# Tuning a minibinder against an Lrp/AsnC ligand binding domain

The target is an Lrp/AsnC ligand binding domain-containing protein. Its binding site combines exposed strands, one face of a helix and several loops.

Target sequence: MTPAPGPGLRLVTSPAHPAGSPPLRAVARVRSGPARLDFEQLAARIPAVQWGLALAGDADLELHLACRDPQELREVVATLRRAGAAGVQVELVLRTLLPAAAAPSTVLPARSTVA

The starting design is an 88-residue minibinder: HNRPRYPRRTTEAFDDNGRLRGTLTFFAEEDGASIEANVGGRPIRDVLIRINDEENGLSVDVAADVRSPDERRIVDALAMEQARFLFQ

This is the structural model for those sequences.
């Protein structure tokens, strides 16, 4: 049996383990269509939504999601589209970044320049 | 003080001769995940994946510290397959 001729790469993914996995965390940035999207109505319909931000940029909402599995994430995106989202952009959370634990610094950050 | 990591999913890329050209693995962690990618035995650093689900379908934007067009091609293919698997 000859190898199948391909365009140069053959991709193989190992099956996912079915149980005990941590949740799939994602950020969805949602651009509204003509009808304005309401965060509280979306969160009531979408249990995966943990919290969100209303934004002044290209996206109107940024939703932070915790899904049990990839199927739930797909269902979230489908729900957003049916609710009138003109576009949904999803990024998987690879690493949660937190400040160092509350070990005090000898120099207090009294001069915050964050704007 | 290594944190536990649990391999979640590995995608492998093979060439026409069946030779392994690269891998990309998601590891589950308590607060998220980590990604390790390798092409031709070289670790690929700083991999970030953005998945776009628009009217045109599924696409990915992949940032990675690659050194050649061949590494770019293989990393992008691995990332796209992981994205397709997640959204199937």
């Amino acid at each position: 049996m000859t190898p199948a001729p391909g365009p140069g790469l053959r991709l193989v993914t190992s099956p996912a383990h079915p149980a005990g996995s941590p949740p799939l965390r994602a950020v969805a940035r949602v651009r509204s269509g003509p009808a304005r999207l309401d965060f509280e109505q979306l969160a009531a319909r979408i249990p995966a939504v943990q919290w969100g931000l209303a934004l002044a940029g290209d996206a109107d909402l940024e939703l932070h999601l915790a899904c049990r599995d990839p199927q739930e994430l797909r269902e979230v995106v489908a729900t957003l589209r049916r609710a009138g989202a003109a576009g949904v952009q999803v990024e998987l959370v690879l690493r949660t970044l937190l400040p160092a634990a509350a070990a005090p610094s000898t120099v207090l950050p009294a001069r915050s320049t964050v704007a | 003080h290594n944190r536990p990591r649990y391999p979640r999913r590995t995608t492998e890329a093979f060439d026409d001769n069946g030779r392994l050209r690269g891998t990309l693995t998601f590891f589950a962690e308590e607060d998220g995940a980590s990604i390790e990618a390798n092409v031709g035995g070289r670790p690929i650093r700083d991999v970030l994946i953005r998945i776009n689900d628009e009217e045109n379908g599924l696409s990915v934007d992949v940032a990675a510290d690659v050194r050649s067009p061949d590494e770019r091609r293989i990393v992008d293919a691995l990332a796209m397959e992981q994205a397709r698997f997640l959204f199937q």

All structures and binding outcomes here are computed predictions, not measurements. Each variant is compared with the parent, the best design so far, and its mutations are carried forward only if it ranks higher. Residues belong to the binder unless marked as the target's.

## 1. R50S and A77K

Arg50 lies against target Gln89 and forms a salt bridge with target Glu91, while Ala77 touches target Leu11. Do R50S and A77K weaken predicted binding?

Result: Yes, they do. No reliable pose emerges. The lost salt bridge or crowding by lysine could be responsible.

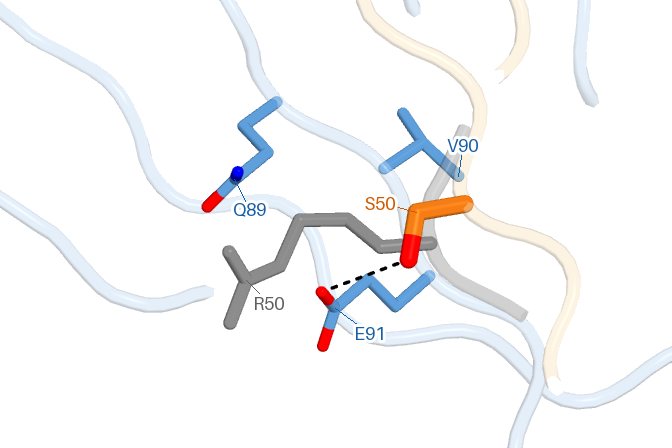
R50S near target Gln89, Val90 and Glu91, with the old side chain gray, the new one orange and target residues blue. Here and below, any dashes link polar atoms that lie close in one sampled model; only those that persist from model to model count as bonds in the text.

## 2. E54I

Glu54, in a loop, forms a salt bridge with target Arg31. Assume E54I is introduced. Is binding predicted to drop?

Result: Yes, it is predicted to drop. The binder's placement becomes uncertain, perhaps because this loop needs an acidic side chain near the arginine.

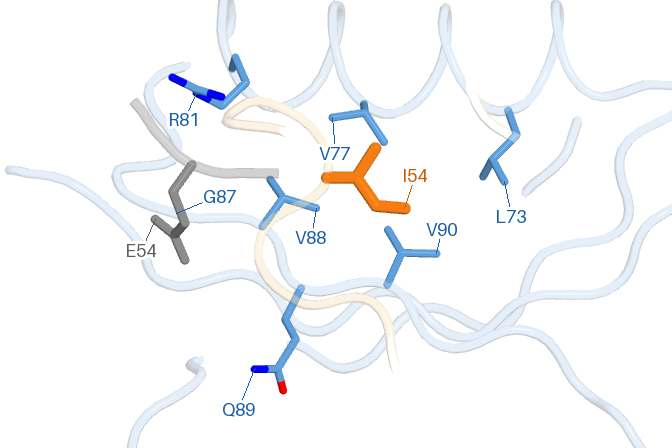
E54I laid onto the parent's pose, with target residues including Arg81, Gly87 and Val88.

## 3. I35L

Ile35, on the third strand, rests against target Leu94. Should I35L be considered a gain-of-binding variant?

Result: No, it is predicted to lose binding, and no dependable pose is found. Isoleucine branches closer to the backbone than leucine, which may suit this strand better.

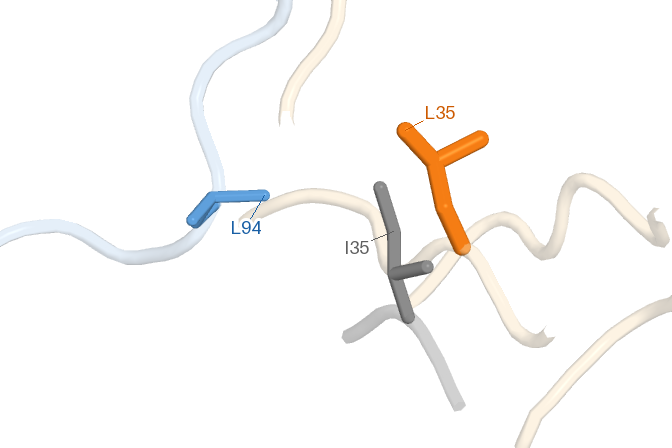
I35L beside target Leu94.

## 4. E81Y

Glu81, in the helix, touches target Leu11. Does E81Y weaken predicted binding?

Result: Yes, it does. The aromatic ring may be too bulky here, but the complex is too uncertain to show that.

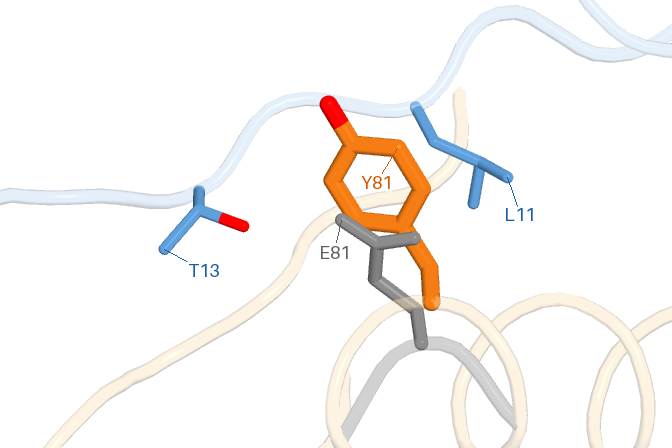
E81Y with target Leu11 and Thr13.

## 5. R50P

Arg50 contacts target Gln89 and Glu91 from the fifth strand. With R50P, is binding predicted to drop?

Result: Yes, a drop is predicted, with no trustworthy pose. Like serine, proline gives up the salt bridge, and it may also distort the strand.

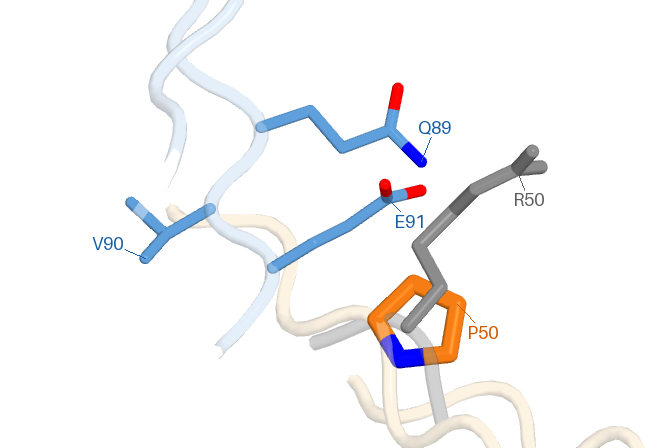
R50P near target Gln89, Val90 and Glu91.

## 6. I35R

I35R puts a charge where Ile35 meets target Leu94. Should it count as a gain-of-binding variant?

Result: No, modelled binding falls and the pose is unresolved. Since leucine also loses, the position probably depends on isoleucine's shape as well as its hydrophobicity.

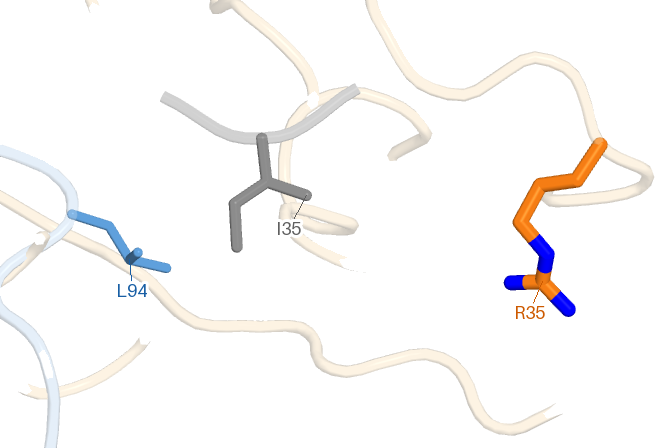
I35R laid onto the parent's pose, beside target Leu94.

## 7. E54D and F85W

Glu54 pairs with target Arg31, and Phe85, in the helix, touches target Thr13. Do E54D and F85W weaken binding?

Result: No, they greatly strengthen predicted binding, and this variant becomes the parent. Trp85 lies against target Pro70 and Arg74, with a backbone hydrogen bond to the latter. Asp54 only grazes the target, while Glu55 takes over the salt bridge. Either rearrangement could contribute, so neither mutation gets sole credit.

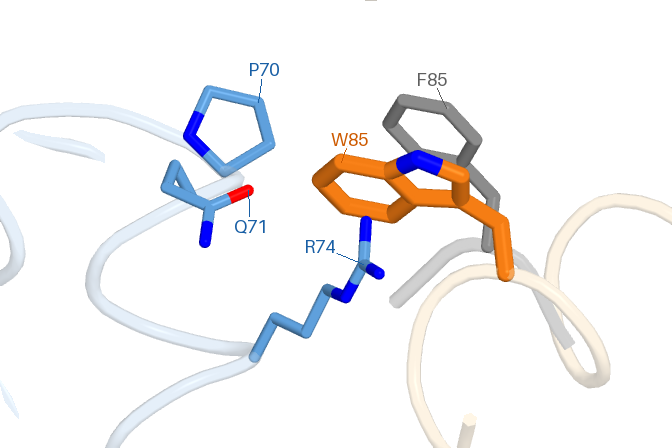
F85W with target Pro70, Gln71 and Arg74, the old binder laid onto the new pose.

## 8. F14Y and W85Q

Phe14 pairs its backbone with target Arg10 and touches target Val12. Trp85 covers target Pro70 and Arg74. Assume F14Y and W85Q are introduced. Is binding predicted to drop?

Result: Yes, it is. Tyr14 keeps the old contacts and adds packing against target Arg10, but Gln85 shifts to target Thr13, and Leu86 loses target Leu73 and Arg74. Looser packing on the target helix is one plausible cause.

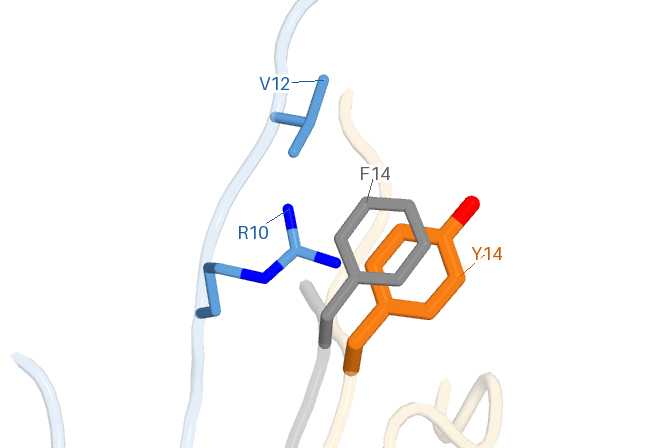
F14Y with target Arg10 and Val12.

## 9. F26M

Phe26, on the second strand, sits against target Leu92. Should F26M be considered a gain-of-binding variant?

Result: Yes, it gains predicted binding and becomes the parent. Met26 reaches both Leu24 and Leu92 of the target, suggesting that a flexible chain fits this hydrophobic patch better than a rigid ring.

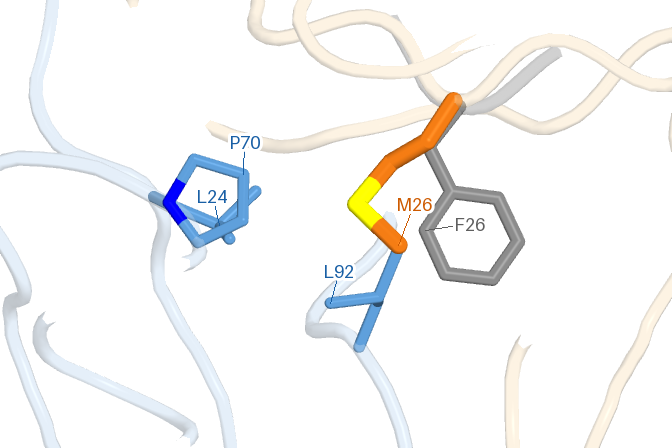
F26M with target Leu24, Pro70 and Leu92.

## 10. R8L

Arg8, on the first strand, hydrogen bonds to target His17, Ser21 and Arg68 and lies along target Asp69 and Pro70. Does R8L weaken binding?

Result: No, it strengthens predicted binding and is carried forward. Leu8 nestles against target Leu24 and Pro70 and pairs its backbone with target His17. Burying nonpolar surface may be worth more than arginine's hydrogen bonds, for which water competes.

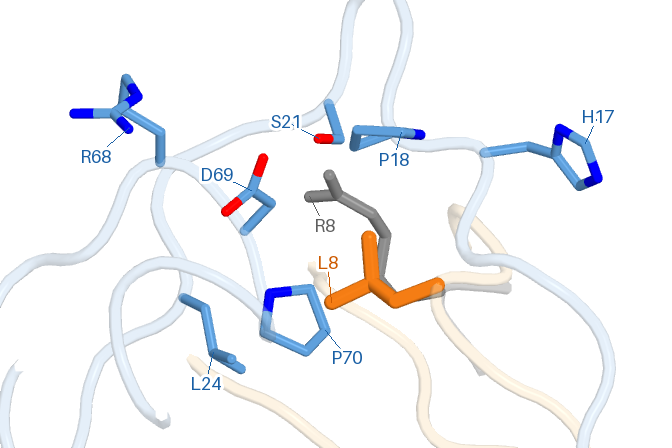
R8L among target residues including His17, Ser21, Leu24 and Pro70.

## 11. W85Y and F87M

Trp85 contacts target Pro70, Gln71 and Arg74, and Phe87 sits among target Val77, Arg81, Val88 and Val90. With W85Y and F87M, is binding predicted to drop?

Result: Yes, it is predicted to drop sharply. Tyr85 moves to target Thr13, and Met87 retains only target Val77. Both positions lose packing, so both may share the blame.

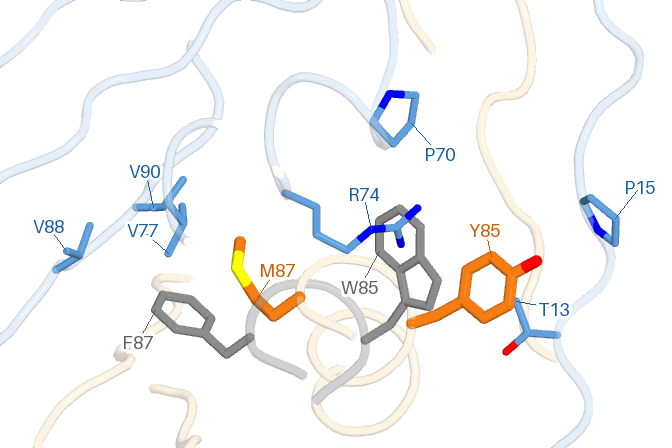
W85Y and F87M with target residues including Thr13, Pro70, Arg74 and Val77.

## 12. T10N

Thr10, on the first strand, pairs backbone to backbone with target Ser14. Is T10N a gain-of-binding variant?

Result: No, the predicted loss is large. The pairing survives, but Met26 loses target Leu24 and Asp31 loses its backbone bond to target Thr96. Asparagine favors strands less than threonine does, which could alter how the binder sits.

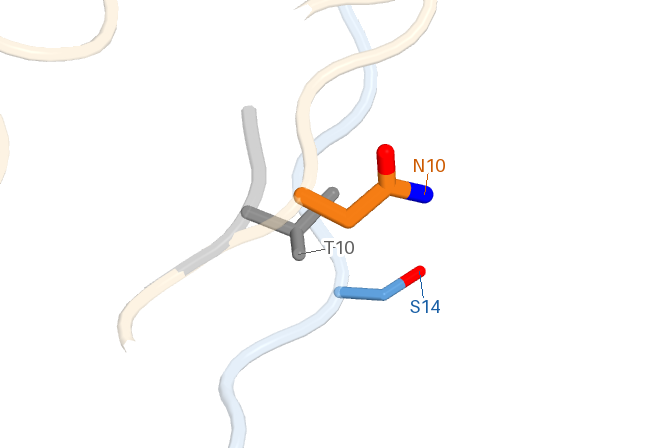
T10N beside target Ser14.

## 13. E29V

Glu29, on the second strand, only brushes target Pro22. Does E29V weaken binding?

Result: No, predicted binding looks about the same, and the parent stays. Val29 makes equally little contact, which probably explains the indifference.

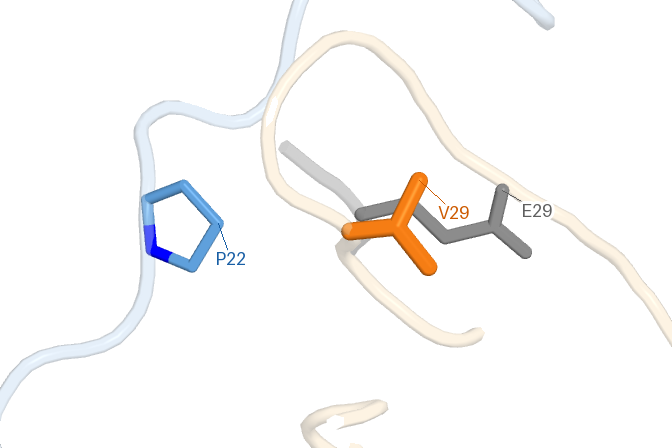
E29V near target Pro22.

## 14. F14Y

Phe14 bonds to the backbone of target Arg10 and touches target Val12. Assume F14Y is introduced alone. Is binding predicted to drop?

Result: Yes, it is predicted to fall. Tyr14 preserves both contacts and also leans on target Arg10, so the contacts do not explain the loss.

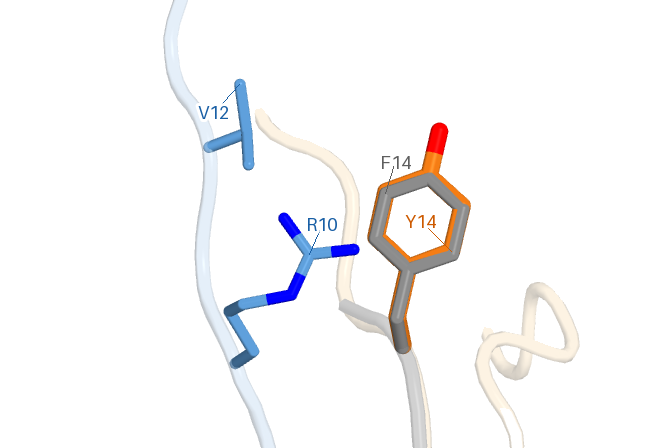
F14Y beside target Arg10 and Val12.

## 15. E55V and W85E

Glu55 forms the salt bridge with target Arg31, and Trp85 rests on target Pro70, Gln71 and Arg74. Should E55V with W85E be considered a gain-of-binding variant?

Result: No, computed binding is far weaker. Val55 cannot make the salt bridge, Glu85 touches only target Thr13, and Leu86 and Phe87 shed contacts. Charge pairing and packing probably both matter.

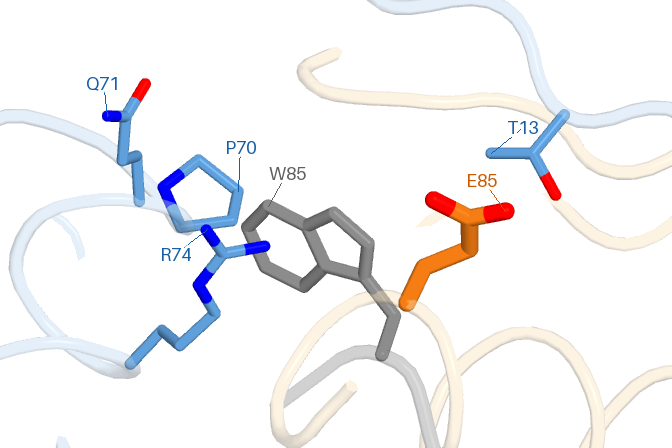
W85E with target Thr13, Pro70, Gln71 and Arg74.

## 16. W85E

Here only Trp85, on target Pro70, Gln71 and Arg74, is replaced. Does W85E alone weaken predicted binding?

Result: Yes, it does. Glu85 again trades the target helix for target Thr13, probably because it lacks tryptophan's broad surface. The loss is smaller than in variant 15, suggesting that E55V carries its own cost.

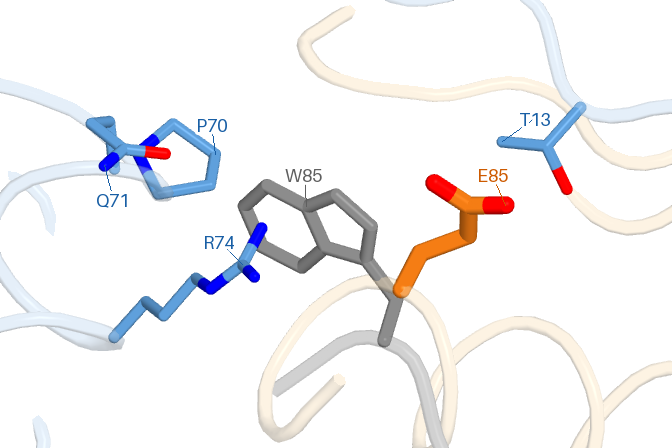
W85E near target Thr13, Pro70, Gln71 and Arg74.

## 17. P7I

Pro7, on the first strand, makes only glancing contact with target His17. With P7I, is binding predicted to drop?

Result: Yes, a steep drop is predicted. Ile7 gains contact with target Ala16, but hydrogen bonds vanish between Asp31 and target Thr96 and between Gln88 and target Arg74. Proline's rigid backbone may help position the binder.

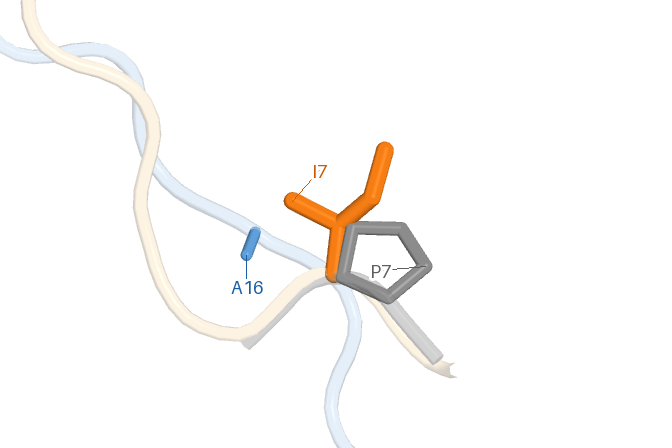
P7I beside target Ala16.

## 18. R9L

Arg9, also on the first strand, touches target Pro70. Should R9L count as a gain-of-binding variant?

Result: Yes, it is predicted to gain binding and becomes the parent. Leu9 contacts target Thr13, Pro15 and Pro70, and Trp85 now reaches the first two as well. The two side chains appear to share one largely nonpolar cluster.

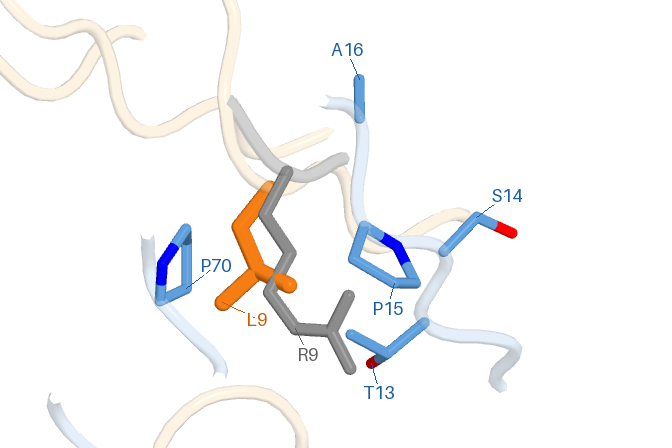
R9L with target residues including Thr13, Pro15 and Pro70.

## 19. D65L

Asp65 lies in a loop with no consistent target contact. Does D65L weaken binding?

Result: No, modelled binding looks unaffected, and the parent stays. Leu65 finds no steady partner either, so this position probably lies outside the interface.

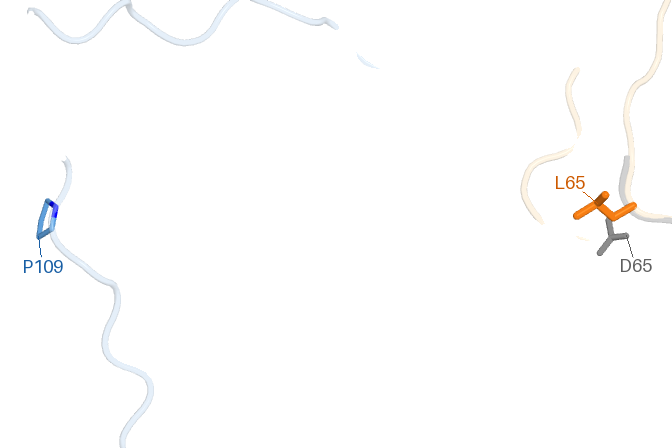
D65L with target Pro109.

## The best design

Variant 18 is the best overall. It carries R8L, R9L, F26M, E54D and F85W, and is predicted to bind far better than the starting design, with a confidently modelled interface.

Its sequence: HNRPRYPLLTTEAFDDNGRLRGTLTMFAEEDGASIEANVGGRPIRDVLIRINDDENGLSVDVAADVRSPDERRIVDALAMEQARWLFQ

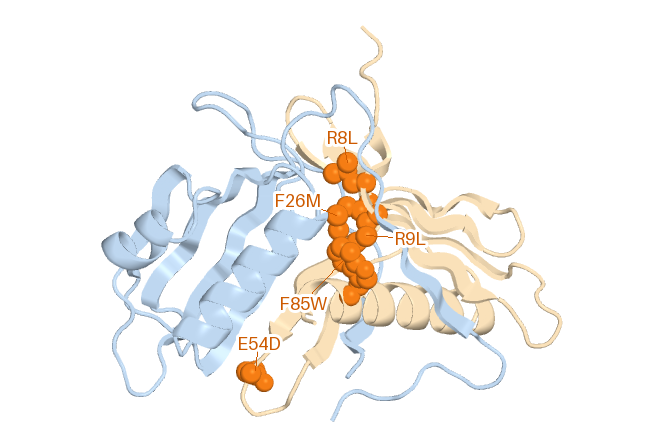
The final complex, with the target pale blue, the binder pale orange and side chains that differ from the start as orange spheres.

## What this target wants from a binder

The predictions favor a binder that pairs backbones with the target in several places: the first strand with target Arg10 to Ala16, Ile51 and Asp53 with target Val90 and Val88, and Asp31 and Ala33 with target Val93 to Thr96.

On that frame, they favor well-fitted hydrophobic side chains. Leucines at 8 and 9 meet target Pro70, and methionine at 26 spans target Leu24 and Leu92. Tryptophan at 85 covers the target helix, and every variant replacing it ranks lower. Phenylalanine at 87 sits among the target's valines, though it is never tested alone. Acidic residues complete the modelled interface, with Glu55 facing target Arg31 and Asp53 facing target Arg81.

The predictions also favor keeping Pro7, Thr10, Phe14, Ile35, Arg50 and Glu81, and avoiding hydrophobic replacements at 54 and 55. Even conservative swaps such as I35L and F14Y cost predicted binding, while adding hydrophobicity at peripheral positions 29 and 65 brings no predicted benefit.